The target was a contact-dependent growth inhibition system immunity protein from Burkholderiales.

Target sequence: MLDFWGGSVMGVHRILRCLFSACLNQDFDLIFGTADDAIRAFFDHGSRDEVLAAIEEIRAIVNMNLQESEAQKLILEDLGSCYYYPADWPSAALWLNHVVGLLGG

Starting nanobody, numbered sequentially: QVQLVQSGGGLVQAGGSLRLSCAASVRVSSLFLIGWYRQAPGKQRELVADILGRDKINYADSGKGRFTISRDNAKNTVYLQMNRLKPEDTAVYYCHAIDLSSGEPRAWGQGTQVTVSS

Co-folded model of the target and the binder:
């Protein structure tokens, strides 16, 4: 039986997992300052292909229209963000669209 | 995962100098970030200095003006030059890198002890 994407579940959102786990890691405030600064560092110093792929992956997540509890699990557990967006943002969709803006999308 | 191998620590008297080295298994110029942390006994790990991308250098206040981070791309090595050392600089120093092309992006060196005697 194929998953939702017609392939391996292990490969879904690979670039975004890298962005969140590497840049929004447990020390992001020491390294970058704010979460926005970490995302800006990825935009400024990451490859253009990686930035474009991250935007596409974010937009795909937003278009899934996940329940908020599902989105929190995806972002904070599966994708590994140590930045706790619910403290600052009313929804995952609003925060993720903000991140797209920081990446130039 | 990037492998980071450190050298250059030791015992030095206050006012002295040391240079720490960290050799990487990949081109240091390709790393998203490379730098140094330290951890003294009973204290939280803290940033000392790092290089973001090609040339954006950041120093923590504790070593600013005394510590200099640099890299030698030909040797795939990053350095921390520490001058005018104080007993408060005594800690284990860790090389740290972020490689966005790796499945495990964050890497740490093995640590090296720096001990500054009064």
């Amino acid at each position: 039986m194929l998953d939702f994407w017609g392939g391996s579940v292990m490969g879904v959102h690979r670039i975004l997992r890298c962005l969140f786990s590497a840049c929004l890691n447990q020390d992001f405030d020491l390294i970058f300052g704010t979460a926005d600064d970490a995302i800006r560092a990825f935009f400024d110093h990451g490859s253009r292909d990686e930035v474009l792929a991250a935007i596409e992956e974010i937009r795909a997540i937003v278009n899934m229209n996940l329940q908020e509890s599902e989105a929190q699990k995806l972002i904070l557990e599966d994708l590994g963000s140590c930045y706790y967006y619910p403290a600052d943002w009313p929804s995952a969709a609003l925060w993720l669209n903000h991140v797209v803006g920081l990446l130039g999308g | 995962q990037v492998q980071l191998v450190q050298s250059g620590g030791g015992l030095v008297q206050a006012g002295g100098s040391l240079r720490l080295s960290c050799a990487a298994s990949v081109r240091v110029s390709s790393l998203f970030l490379i730098g140094w942390y330290r951890q003294a006994p009973g204290k939280q790990r803290e940033l000392v200095a790092d290089i973001l991308g090609r040339d954006k250098i950041n120093y923590a206040d504790s070593g600013k003006g005394r510590f200099t981070i640099s890299r030698d791309n030909a040797k795939n090595t990053v350095y921390l030059q520490m001058n005018r050392l104080k007993p408060e600089d005594t800690a284990v120093y860790y090389c740290h890198a972020i490689d966005l092309s790796s499945g495990e992006p964050r890497a740490w060196g093995q640590g090296t002890q720096v001990t500054v005697s009064s």

All structures and binding outcomes here were computed, not measured.

Mutant 1 combined p.Phe32Leu, p.Leu52Thr and p.Arg106Glu. Binder Phe32, in CDR1, had packed against target Cys23, Phe32, Ala41, Phe42 and His45. Leu52, in CDR2, had touched target Ala41 and His45, and Arg106, in CDR3, had met Asn25 and formed a salt bridge with Asp27. The starting design was predicted to remain the better binder and stayed the reference. The pose shifted: Leu32 kept only Ala41 and His45, Thr52 lost contact, and Glu106 merely grazed Ala22. Lost packing or lost charge pairing could have been responsible.

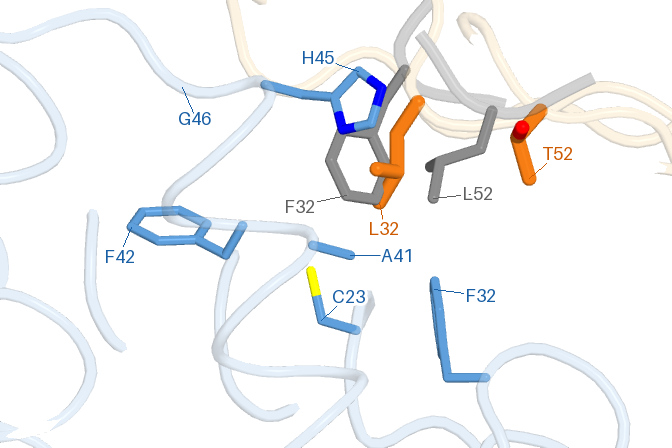
Mutations p.Phe32Leu and p.Leu52Thr (old side chains gray, new orange) beside target Cys23, Phe32, Ala41, Phe42 and His45 (blue). Dashes in these pictures mark polar contacts in a single prediction; only those that persist from model to model count as bonds in the text.

Mutant 2 carried p.Ile98Leu and p.Gly103Asp in CDR3. Ile98 had rested on target Ala22, while Gly103 had no stable partner. The mutant was predicted to bind more readily and became the reference. Leu98 additionally reached target Phe32, and Asp103 lay against Met10 and made a backbone hydrogen bond to Arg17. Either new attachment may have steadied the loop.

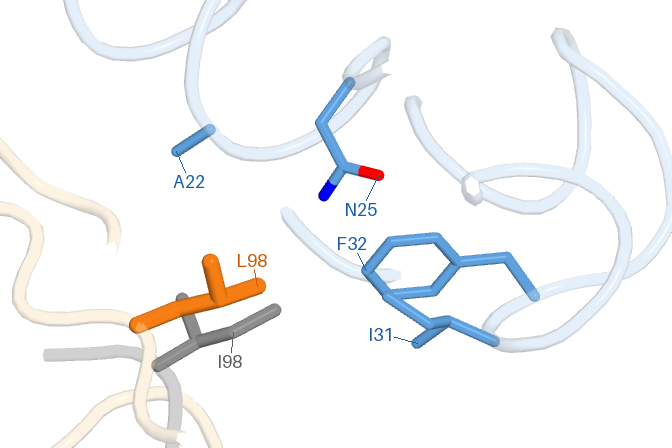
Mutation p.Ile98Leu with target Ala22 and Phe32.

Mutant 3 paired p.Asp50Glu with p.Leu98Met. Asp50, in CDR2, had brushed target Ile31, and Leu98 had touched Ala22 and Phe32. Predicted affinity declined sharply. Glu50 still only brushed Ile31, Met98 added target Cys23, and the binder's framework Arg45 lost its salt bridge to Asp27. These contacts did not readily explain so large a drop.

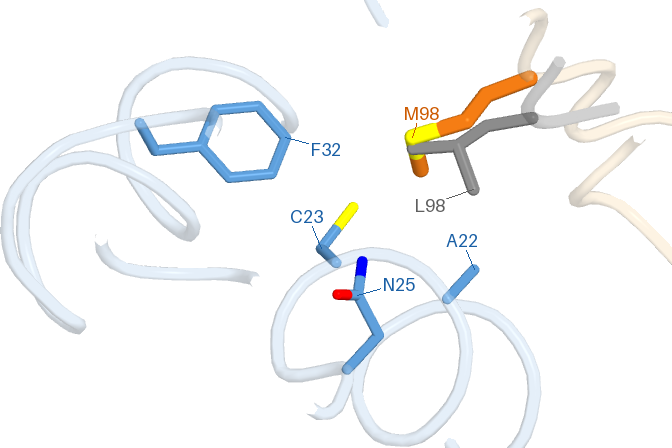
Mutation p.Leu98Met with target Ala22, Cys23 and Phe32.

Mutant 4 introduced p.Leu52Met and p.Asp103Glu. Leu52 had contacted target His45, and Asp103 had engaged Met10 and Arg17. The reference was predicted to be much the better binder. Met52 spread onto target Phe32 and Ala41, but Glu103 only skimmed Arg14 and Arg17. Binder Leu98 also left Ala22, and the Arg45 salt bridge disappeared. The longer glutamate may have unsettled CDR3, though it was not tested alone.

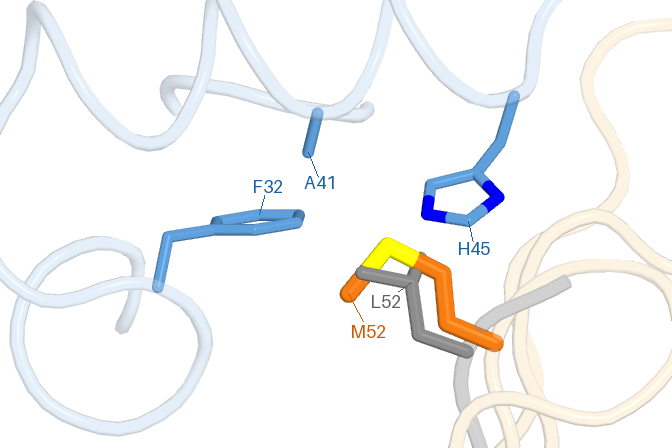
Mutation p.Leu52Met with target Phe32, Ala41 and His45.

Mutant 5 comprised p.Arg54Gly, p.Glu104Asp and p.Arg106Asp. Only Arg106 had held the target, through Asn25 and Asp27. The mutant was predicted to bind about as before and was not kept. Asp106 touched both residues despite facing Asp27 with a like charge, while binder Tyr37 and His96 picked up target Leu30 and Ile31. The arginine's salt bridge appeared dispensable, or was offset by this packing.

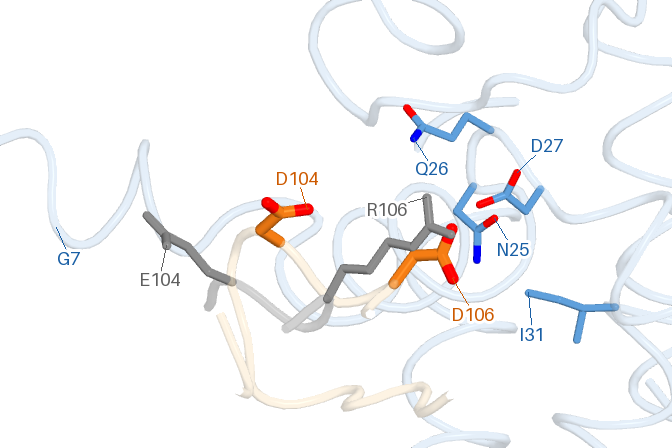
Mutations p.Arg106Asp and p.Glu104Asp with target Asn25, Gln26 and Asp27.

Mutant 6 made the single mutation p.Arg106Asn, again replacing the partner of target Asn25 and Asp27. Predicted affinity improved, and this became the reference. Asn106 hydrogen-bonded to both residues. Binder Tyr37 and Arg45 settled on target Leu30, and His96 on Ile31, although Arg45 lost its salt bridge. A short, neutral amide, able to donate and accept hydrogen bonds, probably suited this polar target loop.

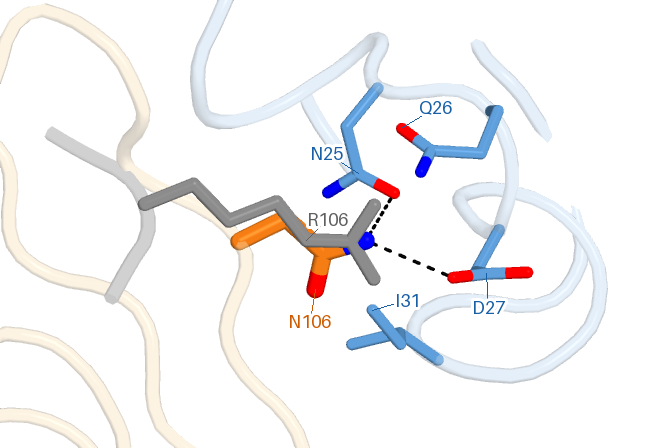
Mutation p.Arg106Asn with target Asn25, Gln26 and Asp27.

Mutant 7 altered CDR3 with p.Leu100Phe, p.Ser101Leu and p.Ser102Gly. Leu100 had touched target Phe42, and neither serine had a lasting contact. The mutant was predicted to outperform the reference and replaced it. Phe100 spanned target Cys18, Leu19, Phe42 and Glu50, Leu101 grazed Cys18 and Glu50, and Gly102 stayed free. The larger ring plausibly filled this mostly hydrophobic patch better, but the three mutations shared the credit.

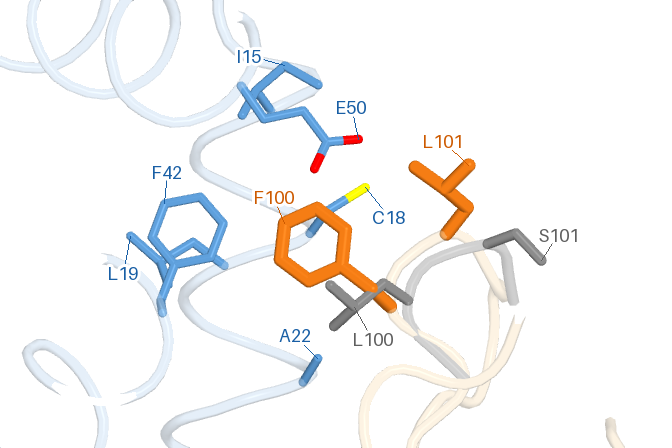
Mutations p.Leu100Phe and p.Ser101Leu with target Cys18, Leu19, Phe42 and Glu50.

Mutant 8 combined p.Leu33Glu and p.Leu101Gln. Both leucines had made only light contact, Leu33 in CDR1 with target Ile31 and Phe32, and Leu101 with Cys18 and Glu50. The mutant was predicted to bind less readily. Glu33 lay against Ile31, Gln101 barely reached Glu50, and binder Phe100 lost Cys18, Leu19 and Glu50. A charge beside a hydrophobic residue, or weaker support for Phe100, may have been the cost.

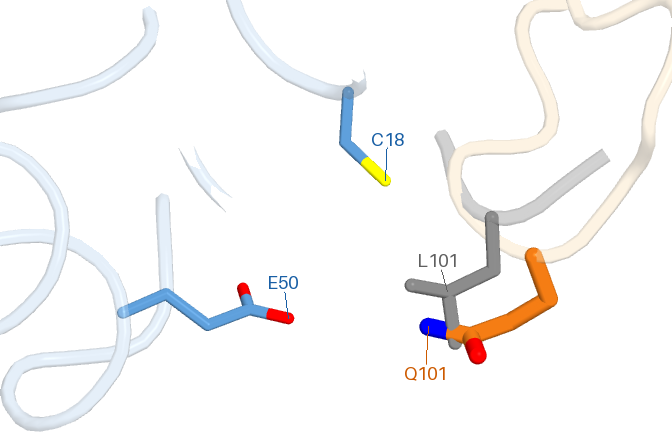
Mutation p.Leu101Gln with target Cys18 and Glu50.

Mutant 9 carried p.Val28Ile in CDR1 and p.Glu104Asp in CDR3, neither at a position in steady contact. Predicted affinity held level, and the reference stood. The new side chains also stayed clear of the target, which probably explained why these conservative swaps mattered little.

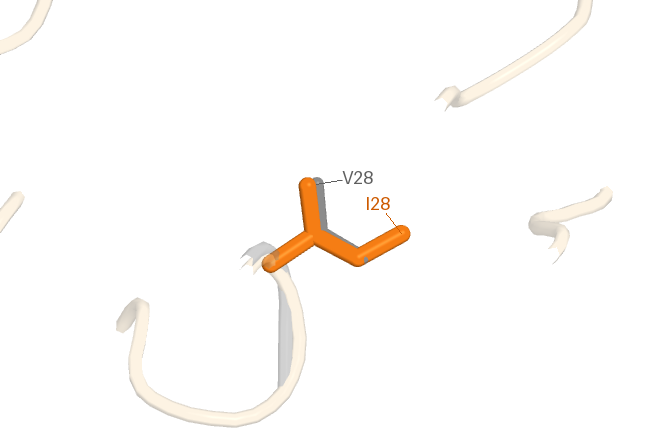
Mutation p.Val28Ile, with no target residue near enough to draw.

Mutant 10 tested p.Leu101Lys alone, where leucine had grazed target Cys18 and Glu50. The reference was predicted to remain the better binder. Lys101 found no stable partner, not even the oppositely charged Glu50, and binder Phe100 lost Glu50 too. Together with the glutamine result, this suggested that Leu101 helped seat its aromatic neighbor.

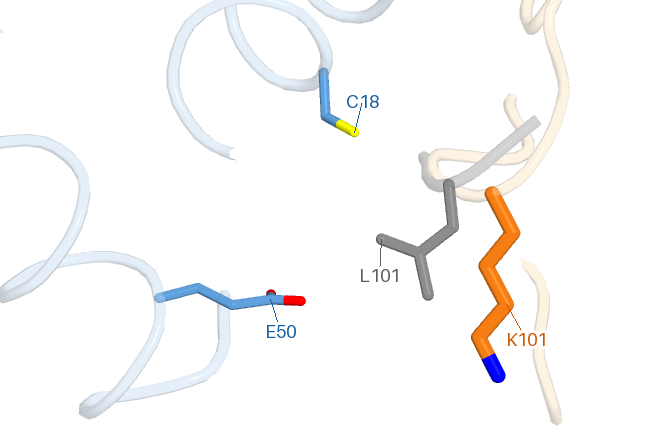
Mutation p.Leu101Lys with target Cys18 and Glu50.

Mutant 11 introduced p.Lys56Trp in CDR2, where lysine had leaned on target His45. Binding was predicted to be essentially unchanged, and the mutation was not kept. Trp56 touched only the same histidine, so its extra bulk apparently found nothing more to cover.

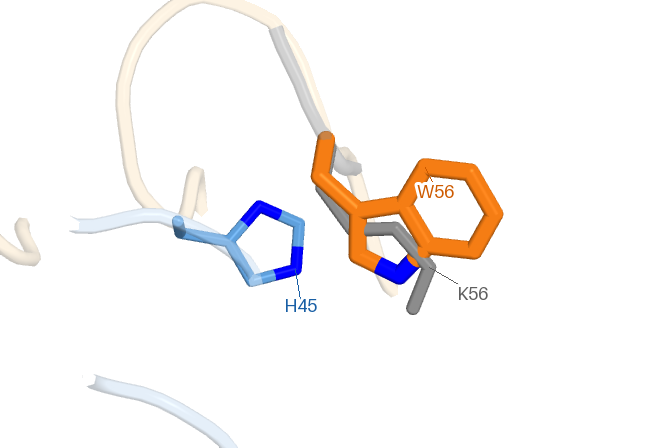
Mutation p.Lys56Trp with target His45.

Mutant 12 carried p.Asn106Thr. In the current reference, Asn106 hydrogen-bonded to target Asn25, Gln26 and Asp27. Predicted affinity fell steeply. Thr106 still touched Asn25 but made none of those bonds. Polarity alone seemed insufficient, since the shorter, branched side chain probably could not reproduce the amide's reach and geometry.

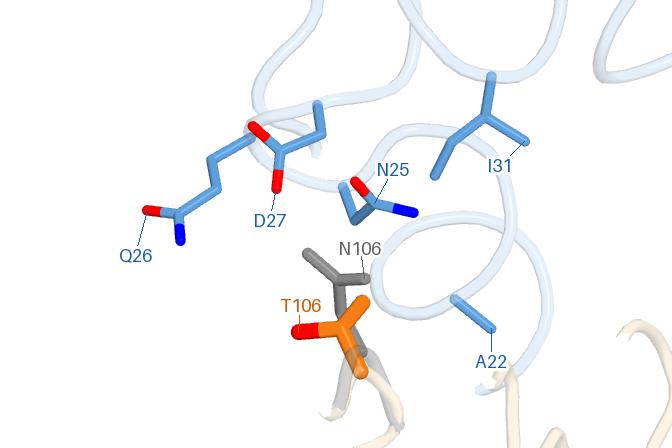
Mutation p.Asn106Thr with target Asn25, Gln26 and Asp27.

Mutant 13 paired p.Lys56Thr with p.Asn106Leu, replacing a contact with target His45 and the hydrogen bonds to Asn25, Gln26 and Asp27. The reference was predicted to be far the better binder. Thr56 retained His45, while Leu106 rested on Asn25 and Gln26 without bonding. Leucine resembles asparagine in size, so the missing polar groups were the likelier cause.

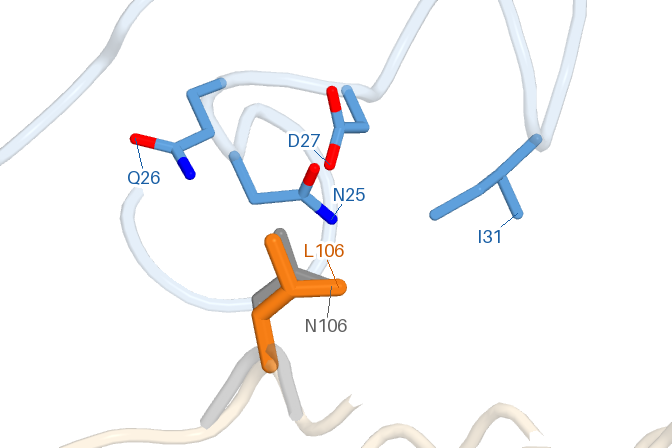
Mutation p.Asn106Leu with target Asn25, Gln26 and Asp27.

Mutant 14 combined p.Phe32Met and p.Gly53Tyr. Binder Phe32 had packed against target Cys23, Phe42 and His45, and Gly53, in CDR2, had barely reached His45. The mutant was predicted to bind less readily. Met32 gained target Phe32 and Ala41 but lost Phe42. Tyr53 settled on His45, which binder Leu52 and Lys56 no longer touched. Either losing the ring at 32 or crowding the histidine could have hurt.

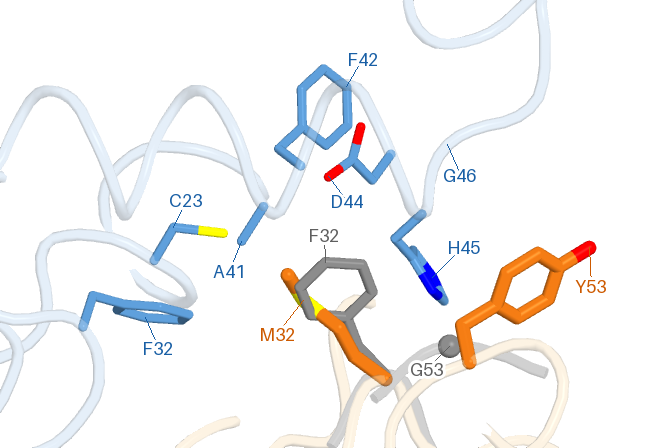
Mutations p.Phe32Met and p.Gly53Tyr with target Cys23, Phe32, Phe42 and His45.

Mutant 15 tested p.Phe32Glu alone, at the same contact with target Cys23, Phe42 and His45. Predicted affinity declined greatly. No reliable pose emerged, so new contacts could not be assigned. A carboxylate was presumably costly to bury in this largely nonpolar site.

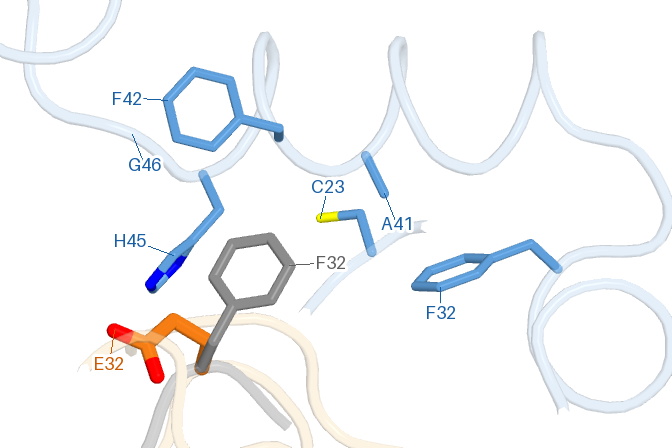
Mutation p.Phe32Glu with target Cys23, Phe42 and His45.

Mutant 16 comprised p.His96Glu, p.Leu98Tyr and p.Asn106Ser in CDR3. His96 had touched target Ile31, Leu98 had touched Phe32, and Asn106 had bonded to Asn25, Gln26 and Asp27. The reference was predicted to bind far better. The mutant could not be placed with confidence. Added charge, added bulk and loss of the amide were all possible causes.

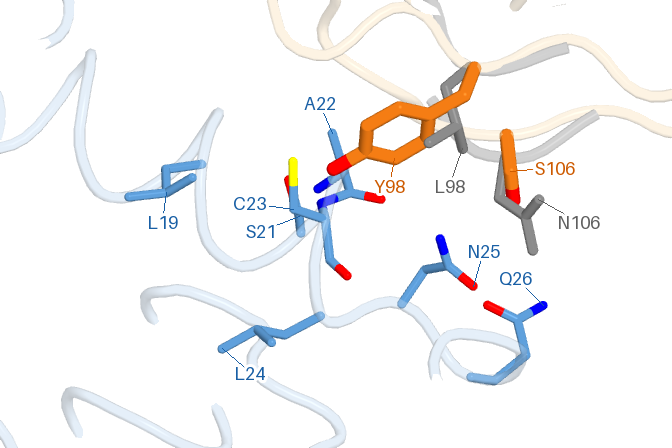
Mutations p.Leu98Tyr and p.Asn106Ser, laid onto the reference pose, with target Ala22, Cys23, Asn25 and Gln26.

Mutant 7 was the best design overall, with a confidently modelled interface and much better predicted binding than the start. It carried p.Ile98Leu, p.Leu100Phe, p.Ser101Leu, p.Ser102Gly, p.Gly103Asp and p.Arg106Asn, all in CDR3.

Final sequence: QVQLVQSGGGLVQAGGSLRLSCAASVRVSSLFLIGWYRQAPGKQRELVADILGRDKINYADSGKGRFTISRDNAKNTVYLQMNRLKPEDTAVYYCHALDFLGDEPNAWGQGTQVTVSS

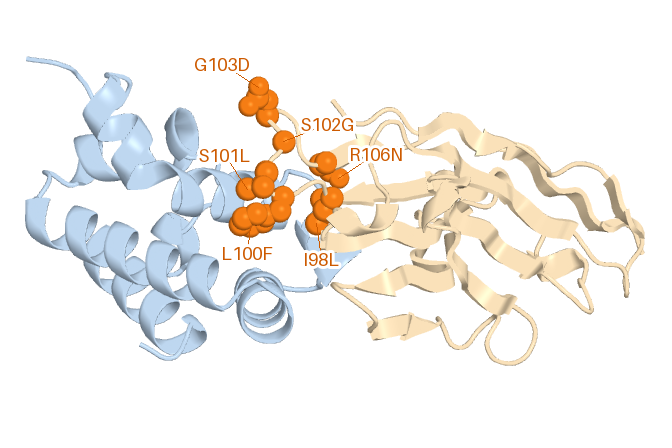
The final complex, with the target pale blue, the binder pale orange and the mutated side chains as orange spheres.

The predictions favored hydrophobic packing on the target's helices together with hydrogen bonds to its Asn25–Asp27 loop. They preferred phenylalanine at binder position 32, against Cys23, Phe42 and His45, and at 100, against Cys18, Leu19, Phe42 and Glu50, with leucine at 101 alongside. Asparagine suited 106 best. Binder Leu98 covered target Phe32, Leu52 met His45, His96 met Ile31, and Pro105 lay on Ser21 and Ala22, while framework Tyr37, Arg45 and Trp108 gathered on Leu30. Positions 28, 56 and 104 looked tolerant.

The predictions argued against glutamate at 32, lysine at 101, and threonine or leucine in place of Asn106. With less certainty, because those mutations never came alone, they also disfavored methionine at 32, 52 or 98 and glutamate at 103.